# Swapping side chains on a minibinder for an RNA phosphodiesterase

The target is RNA 2',3'-cyclic phosphodiesterase from Anaerolineae.

Target sequence: MPRLFLAIDIPEADKQKLQSLQQGLPAARWTSPDQMHITLHFLGETELAPVIEAMDSVQSPLLDLQVKGLGTFPPRKQARVLWAGIEHDNALISLYNQLGTALQPTGYAPDTRPYHPHVTLARFRVPPERNALADYTQGHSPLVCEPFRAKAVVLYESQLQPEGAVYTIRHCLLLS

Starting minibinder: DEDEEEEFESFAQMFQDGLFYDDMMEDNPEMMERAYRAFQAFRRSGSEEDLRAFMEAWQEFLEQ

Predicted complex (target, then binder):
């Protein structure tokens, strides 16, 4: 079964701006610009056709989104992920919830915790030193990208290759 | 303690987002399969047994 996730793409201009921040933390495993996205749902290994059917059952207006701010998971110590934030948007949250509900027949169990949309910039197997991370974050704040209009939800298949993961588009849900 | 709860919540978010799936596959495919299967089982069941299996697999990955 293919390994699948749903995402919203960000503009090339945002990818280039975010890429310009991807240095100064030696332990970082930096996310390639062509893998930068806003994850909606990570499904893991799931049958493709039921997921496409679930996606097509959802209707959502176009979204006006903005990449803004920097943060980490966890937020206070031993950071494992550095991310760029997404300005709060009720329509994005509604789309996330509608998709989560529509996906349940595929065997997907949506998370009941709050959705925190973001763009992953780096992963750390060894957490950066606290002061180095704080200096990095302060030095790149405020991060504010231009607003953009999201027009589709993309279904990606992820396949592990020798050089890392490769994402292939399997379907698009057009927003309108 | 608060740090452990915050760390668990963040790890659950990361697994929900699939952030370390490929990293775990590259390092140890058997560990990845066990960890993600346990996480998905816990998400479906809510059982203490599935939560314990997930936490053990994740902790083992971090200690590499």
């Amino acid at each position: 079964m293919p390994r699948l996730f749903l995402a919203i793409d960000i503009p090339e201009a945002d990818k280039q701006k975010l890429q310009s921040l991807q240095q100064g933390l030696p332990a970082a495993r930096w996310t390639s610009p062509d893998q930068m996205h806003i994850t909606l749902h990570f499904l893991g290994e799931t049958e493709l056709a039921p997921v496409i059917e679930a996606m097509d059952s959802v209707q959502s207006p176009l979204l006006d989104l903005q990449v803004k701010g920097l943060g980490t998971f966890p937020p206070r110590k031993q950071a494992r992920v550095l991310w760029a934030g997404i300005e709060h948007d009720n329509a994005l949250i509604s789309l996330y919830n509608q998709l989560g509900t529509a996906l349940q027949p595929t065997g997907y169990a949506p998370d009941t915790r709050p959705y925190h949309p973001h763009v992953t910039l780096a992963r750390f197997r060894v957490p950066p030193e606290r002061n180095a991370l704080a200096d990095y974050t302060q030095g790149h704040s405020p991060l504010v990208c231009e607003p953009f209009r999201a027009k589709a939800v993309v279904l990606y298949e992820s396949q592990l290759q020798p050089e890392g993961a490769v994402y292939t588009i399997r379907h698009c849900l057009l927003l309108s | 303690d608060e740090d452990e709860e915050e760390e668990f919540e963040s790890f659950a978010q990361m697994f929900q987002d699939g952030l370390f799936y490929d990293d775990m596959m590259e390092d140890n495919p058997e560990m990845m399969e066990r960890a993600y299967r346990a996480f998905q089982a816990f998400r479906r069941s809510g059982s203490e047994e599935d939560l314990r299996a997930f936490m053990e697999a994740w902790q083992e990955f971090l200690e590499q």

Every structure here, and every verdict on whether binding rises, falls or holds, is computed rather than measured.

## The arginine and aromatic patches

Does swapping the binder's aspartate 23 to glutamine and phenylalanine 61 to tyrosine compromise binding?

Prediction: No, binding is about the same. In helix 2, Gln23 gives up salt bridges to the target's Arg29 and Arg123 and rests against Arg125. Either ring at 61, in helix 4, only grazes that arginine. The start remains the working design.

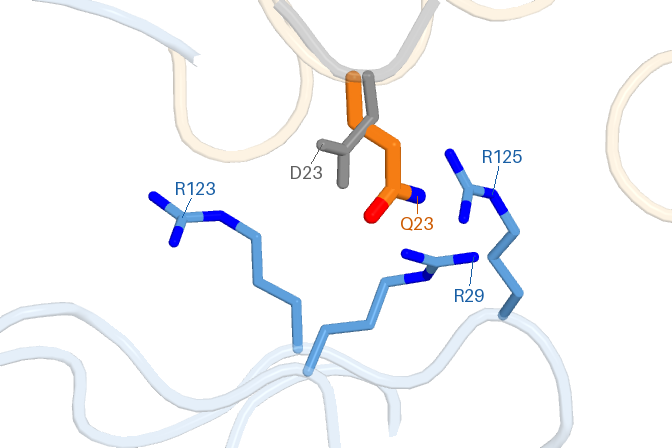
Aspartate 23 to glutamine near Arg29, Arg123 and Arg125, with the old side chain gray, the new one orange and target residues blue. Throughout, dashed lines are the polar contacts of just the one model drawn; the text goes by what most predictions agree on, which may be fewer bonds.

Is the variant with aspartate 3 to glutamate and glutamine 13 to tyrosine predicted to bind more strongly?

Prediction: Yes, it appears stronger and becomes the working design. In helix 1, Tyr13 keeps glutamine's contact with the target's Phe73, adds His116 and hydrogen-bonds to the Pro114 backbone. Glu3 retains a salt bridge to the target's Lys77 but not Arg76. Either swap could contribute.

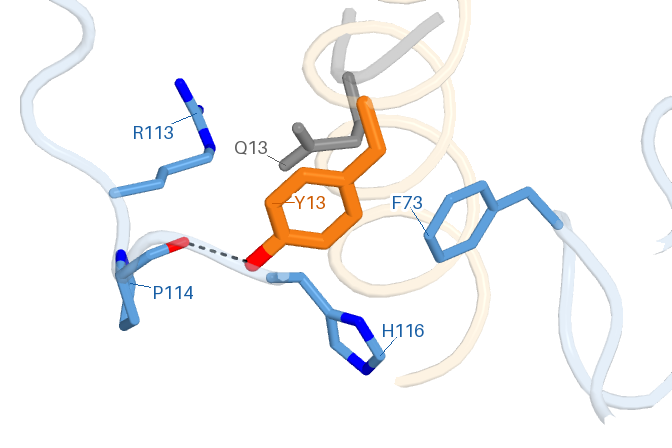
Glutamine 13 to tyrosine beside the target's Phe73, Pro114 and His116.

With tyrosine 13 to phenylalanine and phenylalanine 20 to leucine, does the binder hold more tightly?

Prediction: No, less tightly, so both are dropped. Phe13 still meets the target's Phe73 but lacks the hydroxyl for bonding to Pro114. In helix 2, the smaller Leu20 keeps the target's Arg123 while losing Arg80 and Val81. Both losses are plausible causes.

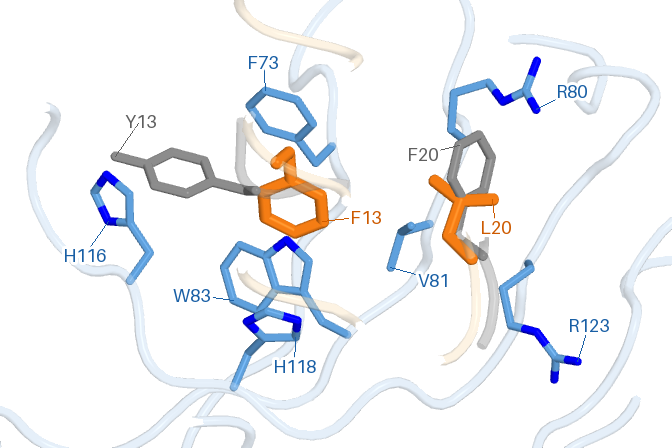
Tyrosine 13 to phenylalanine and phenylalanine 20 to leucine, with the target's Phe73, Arg80, Val81 and Arg123.

## Along helices 1 and 2

Does alanine 12 to valine disrupt association with the target?

Prediction: No, it promotes association, and Val12 joins the working design. Alanine in this helix 1 position hardly reaches the target's Asp111 and Arg113. Valine sits against both, probably filling a small gap.

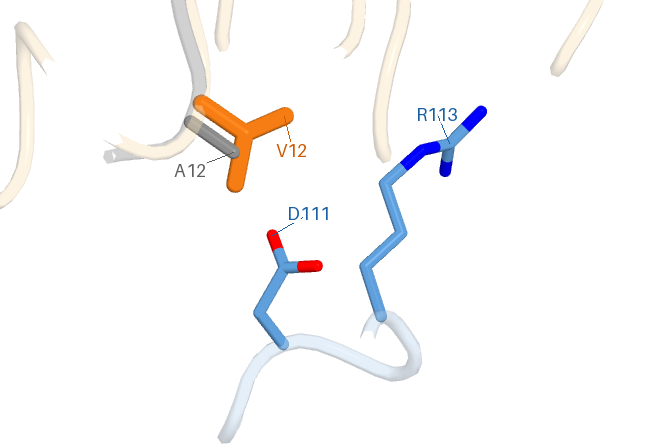
Alanine 12 to valine next to the target's Asp111 and Arg113.

Does phenylalanine 20 to tyrosine impair binding?

Prediction: Yes, binding is impaired, and Phe20 stays. Both rings lie against the target's Arg80, Val81 and Arg123, so the contacts offer no clear explanation. The added hydroxyl finds no hydrogen bond in this model, which may carry a cost.

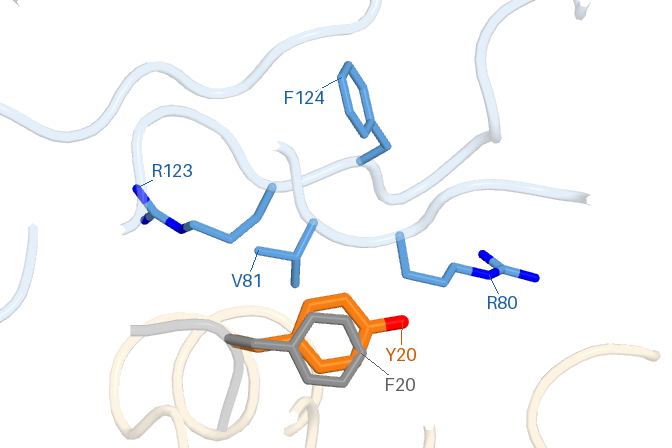
Phenylalanine 20 to tyrosine among the target's Arg80, Val81, Arg123 and Phe124.

Does the aspartate 17 to glutamate variant lose affinity?

Prediction: Yes, affinity falls, and the swap is discarded. Asp17, in helix 1, hydrogen-bonds to the target's His118 and Thr120. Glutamate loses those bonds and only skims target residues such as Thr39 and Phe42. With the charge unchanged, length seems to be the problem.

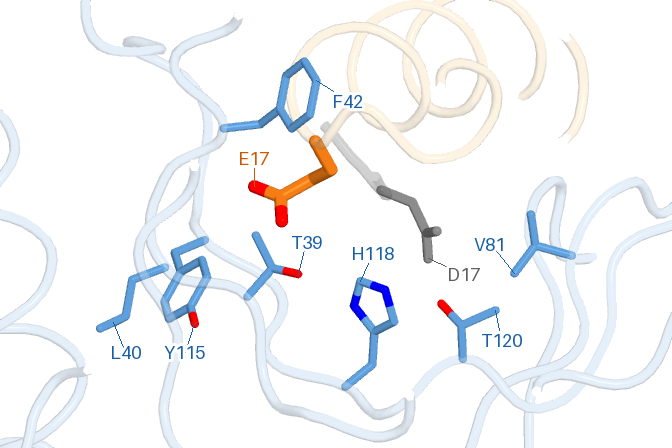
Aspartate 17 to glutamate near the target's Thr39, Phe42, His118 and Thr120.

## The edges of the interface

Do glutamate 26 to arginine, phenylalanine 42 to tyrosine and tryptophan 58 to phenylalanine compromise binding?

Prediction: No, they strengthen it, and all three enter the working design. In helix 2, Arg26 trades salt bridges with the target's Arg29 and Arg125 for contact with Leu160, despite Arg29's like charge nearby. The binder's Asp27 now pairs with Arg29.

Tyr42, in helix 3, newly brushes the target's Asp111 to Arg113, while position 58 in helix 4 has no lasting contact either way. No single swap can claim the gain.

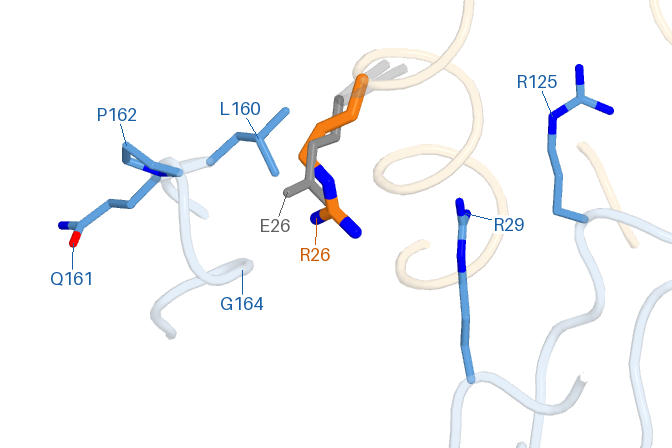
Glutamate 26 to arginine beside the target's Arg29, Arg125 and Leu160.

Is the tyrosine 36 to phenylalanine variant predicted to bind more strongly?

Prediction: No, it appears comparable, and Tyr36 stays. Either ring in this helix 3 position just brushes the target's Gly44, suggesting the hydroxyl does little here.

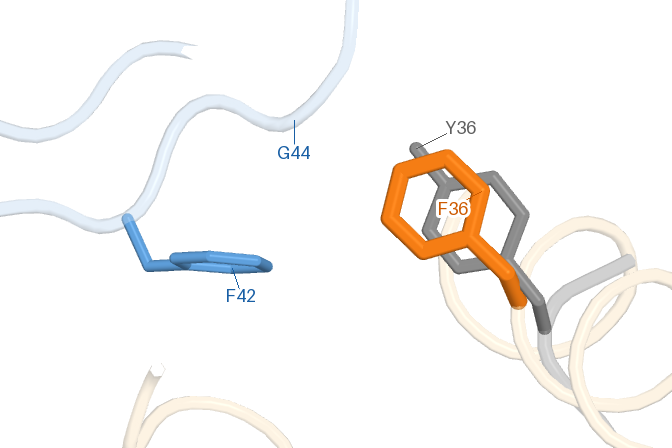
Tyrosine 36 to phenylalanine near the target's Phe42 and Gly44.

## The surfaces around Phe73 and Val81

Does the tyrosine 13 to glutamine variant bind more tightly than the working design?

Prediction: No, far less tightly, so Tyr13 stays. Glutamine touches the target's Phe73 and hydrogen-bonds to Arg113, but loses Pro114 and His116. The binder's Asp17 also loses its bonds to the target's His118 and Thr120. This reversal suggests tyrosine drove the earlier gain alongside Glu3.

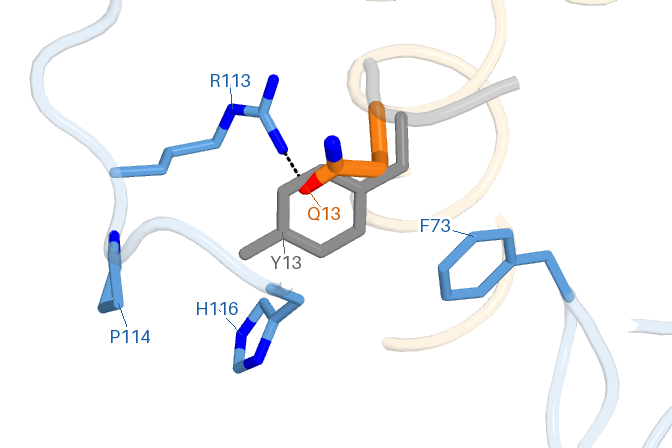
Tyrosine 13 to glutamine with the target's Phe73, Arg113, Pro114 and His116.

In the current working design, does phenylalanine 20 to tyrosine disrupt association?

Prediction: No, association is promoted, and Tyr20 is adopted. It keeps contact with the target's Val81 and Arg123 and now hydrogen-bonds to the backbones of Arg80 and Phe124. The binder's Tyr42 gains bonds to the target's Asp111 and Arg113, though Asp17 loses its bond to His118.

The same swap scored worse before positions 26, 42 and 58 changed. Perhaps the hydroxyl pays off only when its surroundings let it reach partners.

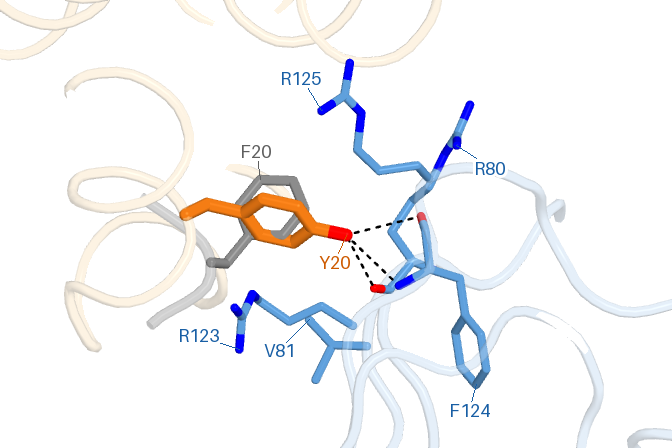
Phenylalanine 20 to tyrosine with the target's Arg80, Val81, Arg123 and Phe124.

## A binder loop and the helix 1 face

Does asparagine 28 to tyrosine impair binding?

Prediction: Yes, severely, and Asn28 stays. This loop asparagine has no persistent target contact, and tyrosine merely grazes the target's Arg125. Elsewhere, the binder's Tyr20 loses its bond to the target's Arg80. Asparagine can adopt unusual backbone angles, so the effect may come through loop shape.

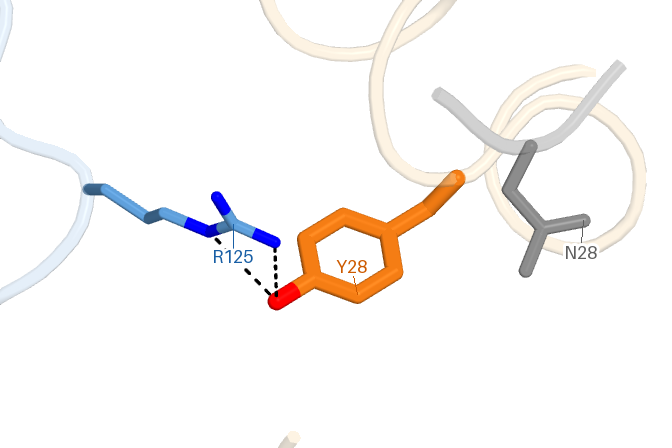
Asparagine 28 to tyrosine near the target's Arg125.

Does the glutamine 16 to glycine variant lose affinity?

Prediction: Yes, a great deal, so Gln16 is retained. It lies against the target's Phe42 and hydrogen-bonds to Asp111. Glycine has no side chain for either job, and the binder's Tyr42 also lets go of Asp111. Glycine may loosen helix 1 as well.

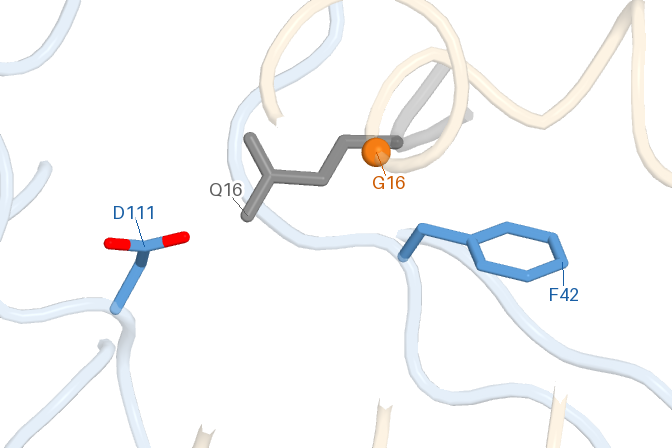
Glutamine 16 to glycine beside the target's Phe42 and Asp111.

Do methionine 14 to asparagine, phenylalanine 61 to valine and leucine 62 to phenylalanine compromise binding?

Prediction: Yes, badly, and none is kept. In the working design, Met14 in helix 1 nestles against the target's Phe73, Arg80 and Val81, while Phe61 and Leu62 in helix 4 meet Arg125 and Arg80, respectively. The variant cannot be placed reliably, so its contacts are unknown. Polar asparagine may suit that greasy patch poorly, but the swaps cannot be separated.

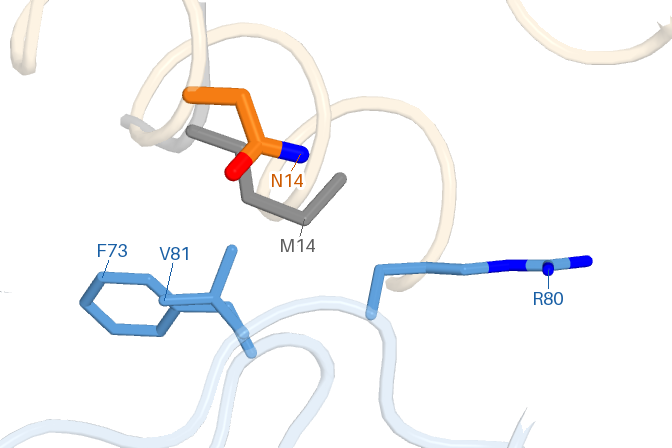
Methionine 14 to asparagine with the target's Phe73, Arg80 and Val81.

## Around the target's Leu160

Is the variant with arginine 26 to lysine and tyrosine 36 to phenylalanine predicted to bind more strongly?

Prediction: No, it appears weaker and is set aside. Lys26 leaves the target's Arg29, touches Leu160 and bonds to the Pro162 backbone. Phe36 settles against the target's Phe42 and Gly44. These seemingly favorable contacts don't explain the drop. Phe36 alone was neutral earlier, which tentatively points to lysine.

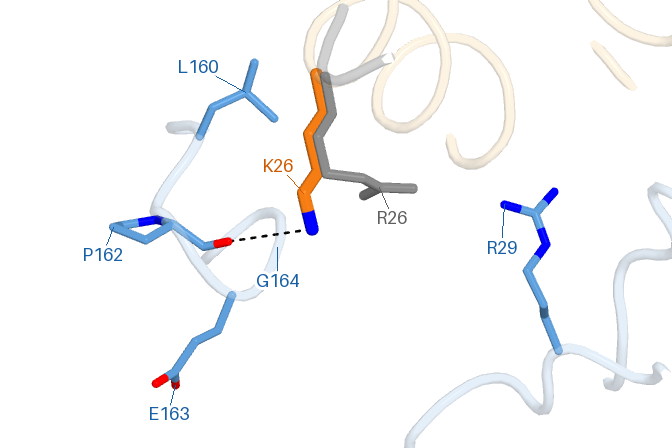
Arginine 26 to lysine near the target's Arg29, Leu160 and Pro162.

Does the aspartate 22 to glutamate variant bind more tightly?

Prediction: No, about as tightly, so Asp22 stays. This helix 2 residue exchanges a salt bridge with the target's Arg3 for hydrogen bonds to Ser158 and Tyr167, apparently an even trade.

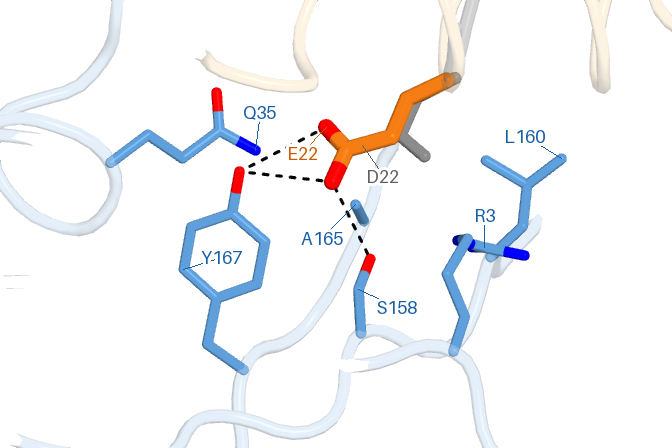
Aspartate 22 to glutamate among the target's Arg3, Ser158 and Tyr167.

Do methionine 14 to leucine, aspartate 22 to methionine and leucine 62 to tryptophan disrupt association?

Prediction: Yes, greatly, and all are rejected. Leu14 keeps methionine's neighbors. Met22 adds contact with the target's Ser158 and Leu160 but cannot form the Arg3 salt bridge. Bulky Trp62 spreads from the target's Arg80 to Pro74 and Gln78. Meanwhile the binder's Tyr20 loses its backbone partners, a possible cause that cannot be pinned on one swap.

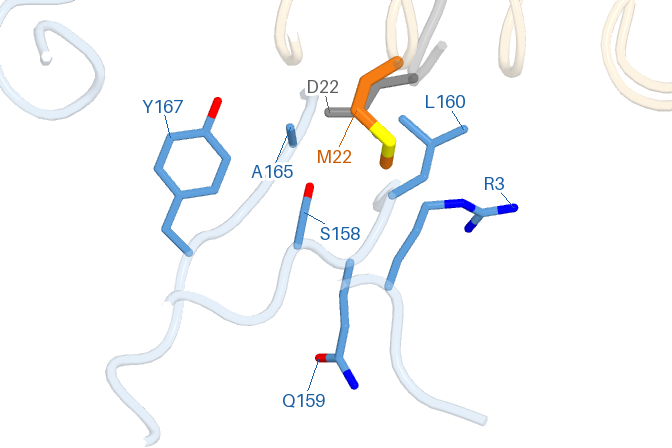
Aspartate 22 to methionine among the target's Arg3, Ser158, Leu160 and Ala165.

## What this target wants

The best design carries Glu3, Val12, Tyr13, Tyr20, Arg26, Tyr42 and Phe58. It is predicted to bind far better than the start, with a confidently modelled interface.

Final sequence: DEEEEEEFESFVYMFQDGLYYDDMMRDNPEMMERAYRAFQAYRRSGSEEDLRAFMEAFQEFLEQ

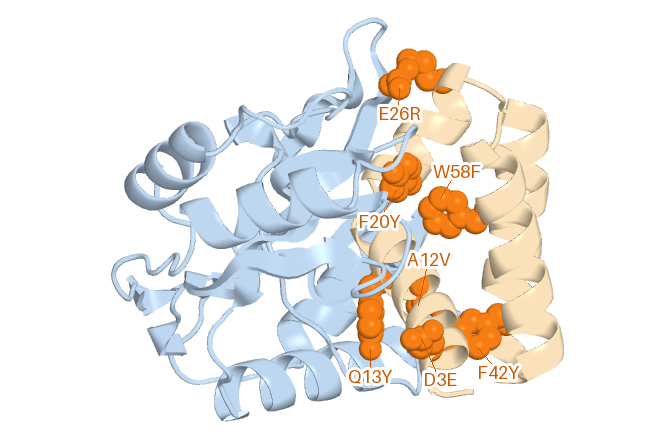
The final complex, with the target pale blue, the binder pale orange and side chains that differ from the start as orange spheres.

In helix 1, the predictions favor tyrosine at 13 against the target's Phe73 and His116, valine at 12, glutamine at 16 reaching the target's Asp111, and short aspartate at 17 bonding to Thr120. Met14 covers the target's Phe73 and Val81, though it was never swapped alone.

In helix 2, they favor an aromatic ring at 20, with tyrosine preferred where it can bond to the target's backbone. The binder's Asp22, Asp23 and Asp27 complement target arginines, although glutamate at 22 and glutamine at 23 appear tolerated. Arg26, Tyr42 and Phe58 are supported only as a group.

The predictions argue against glutamine at 13, glycine at 16, glutamate at 17, tyrosine in the loop at 28, and the tested combinations that replace both Met14 and Leu62.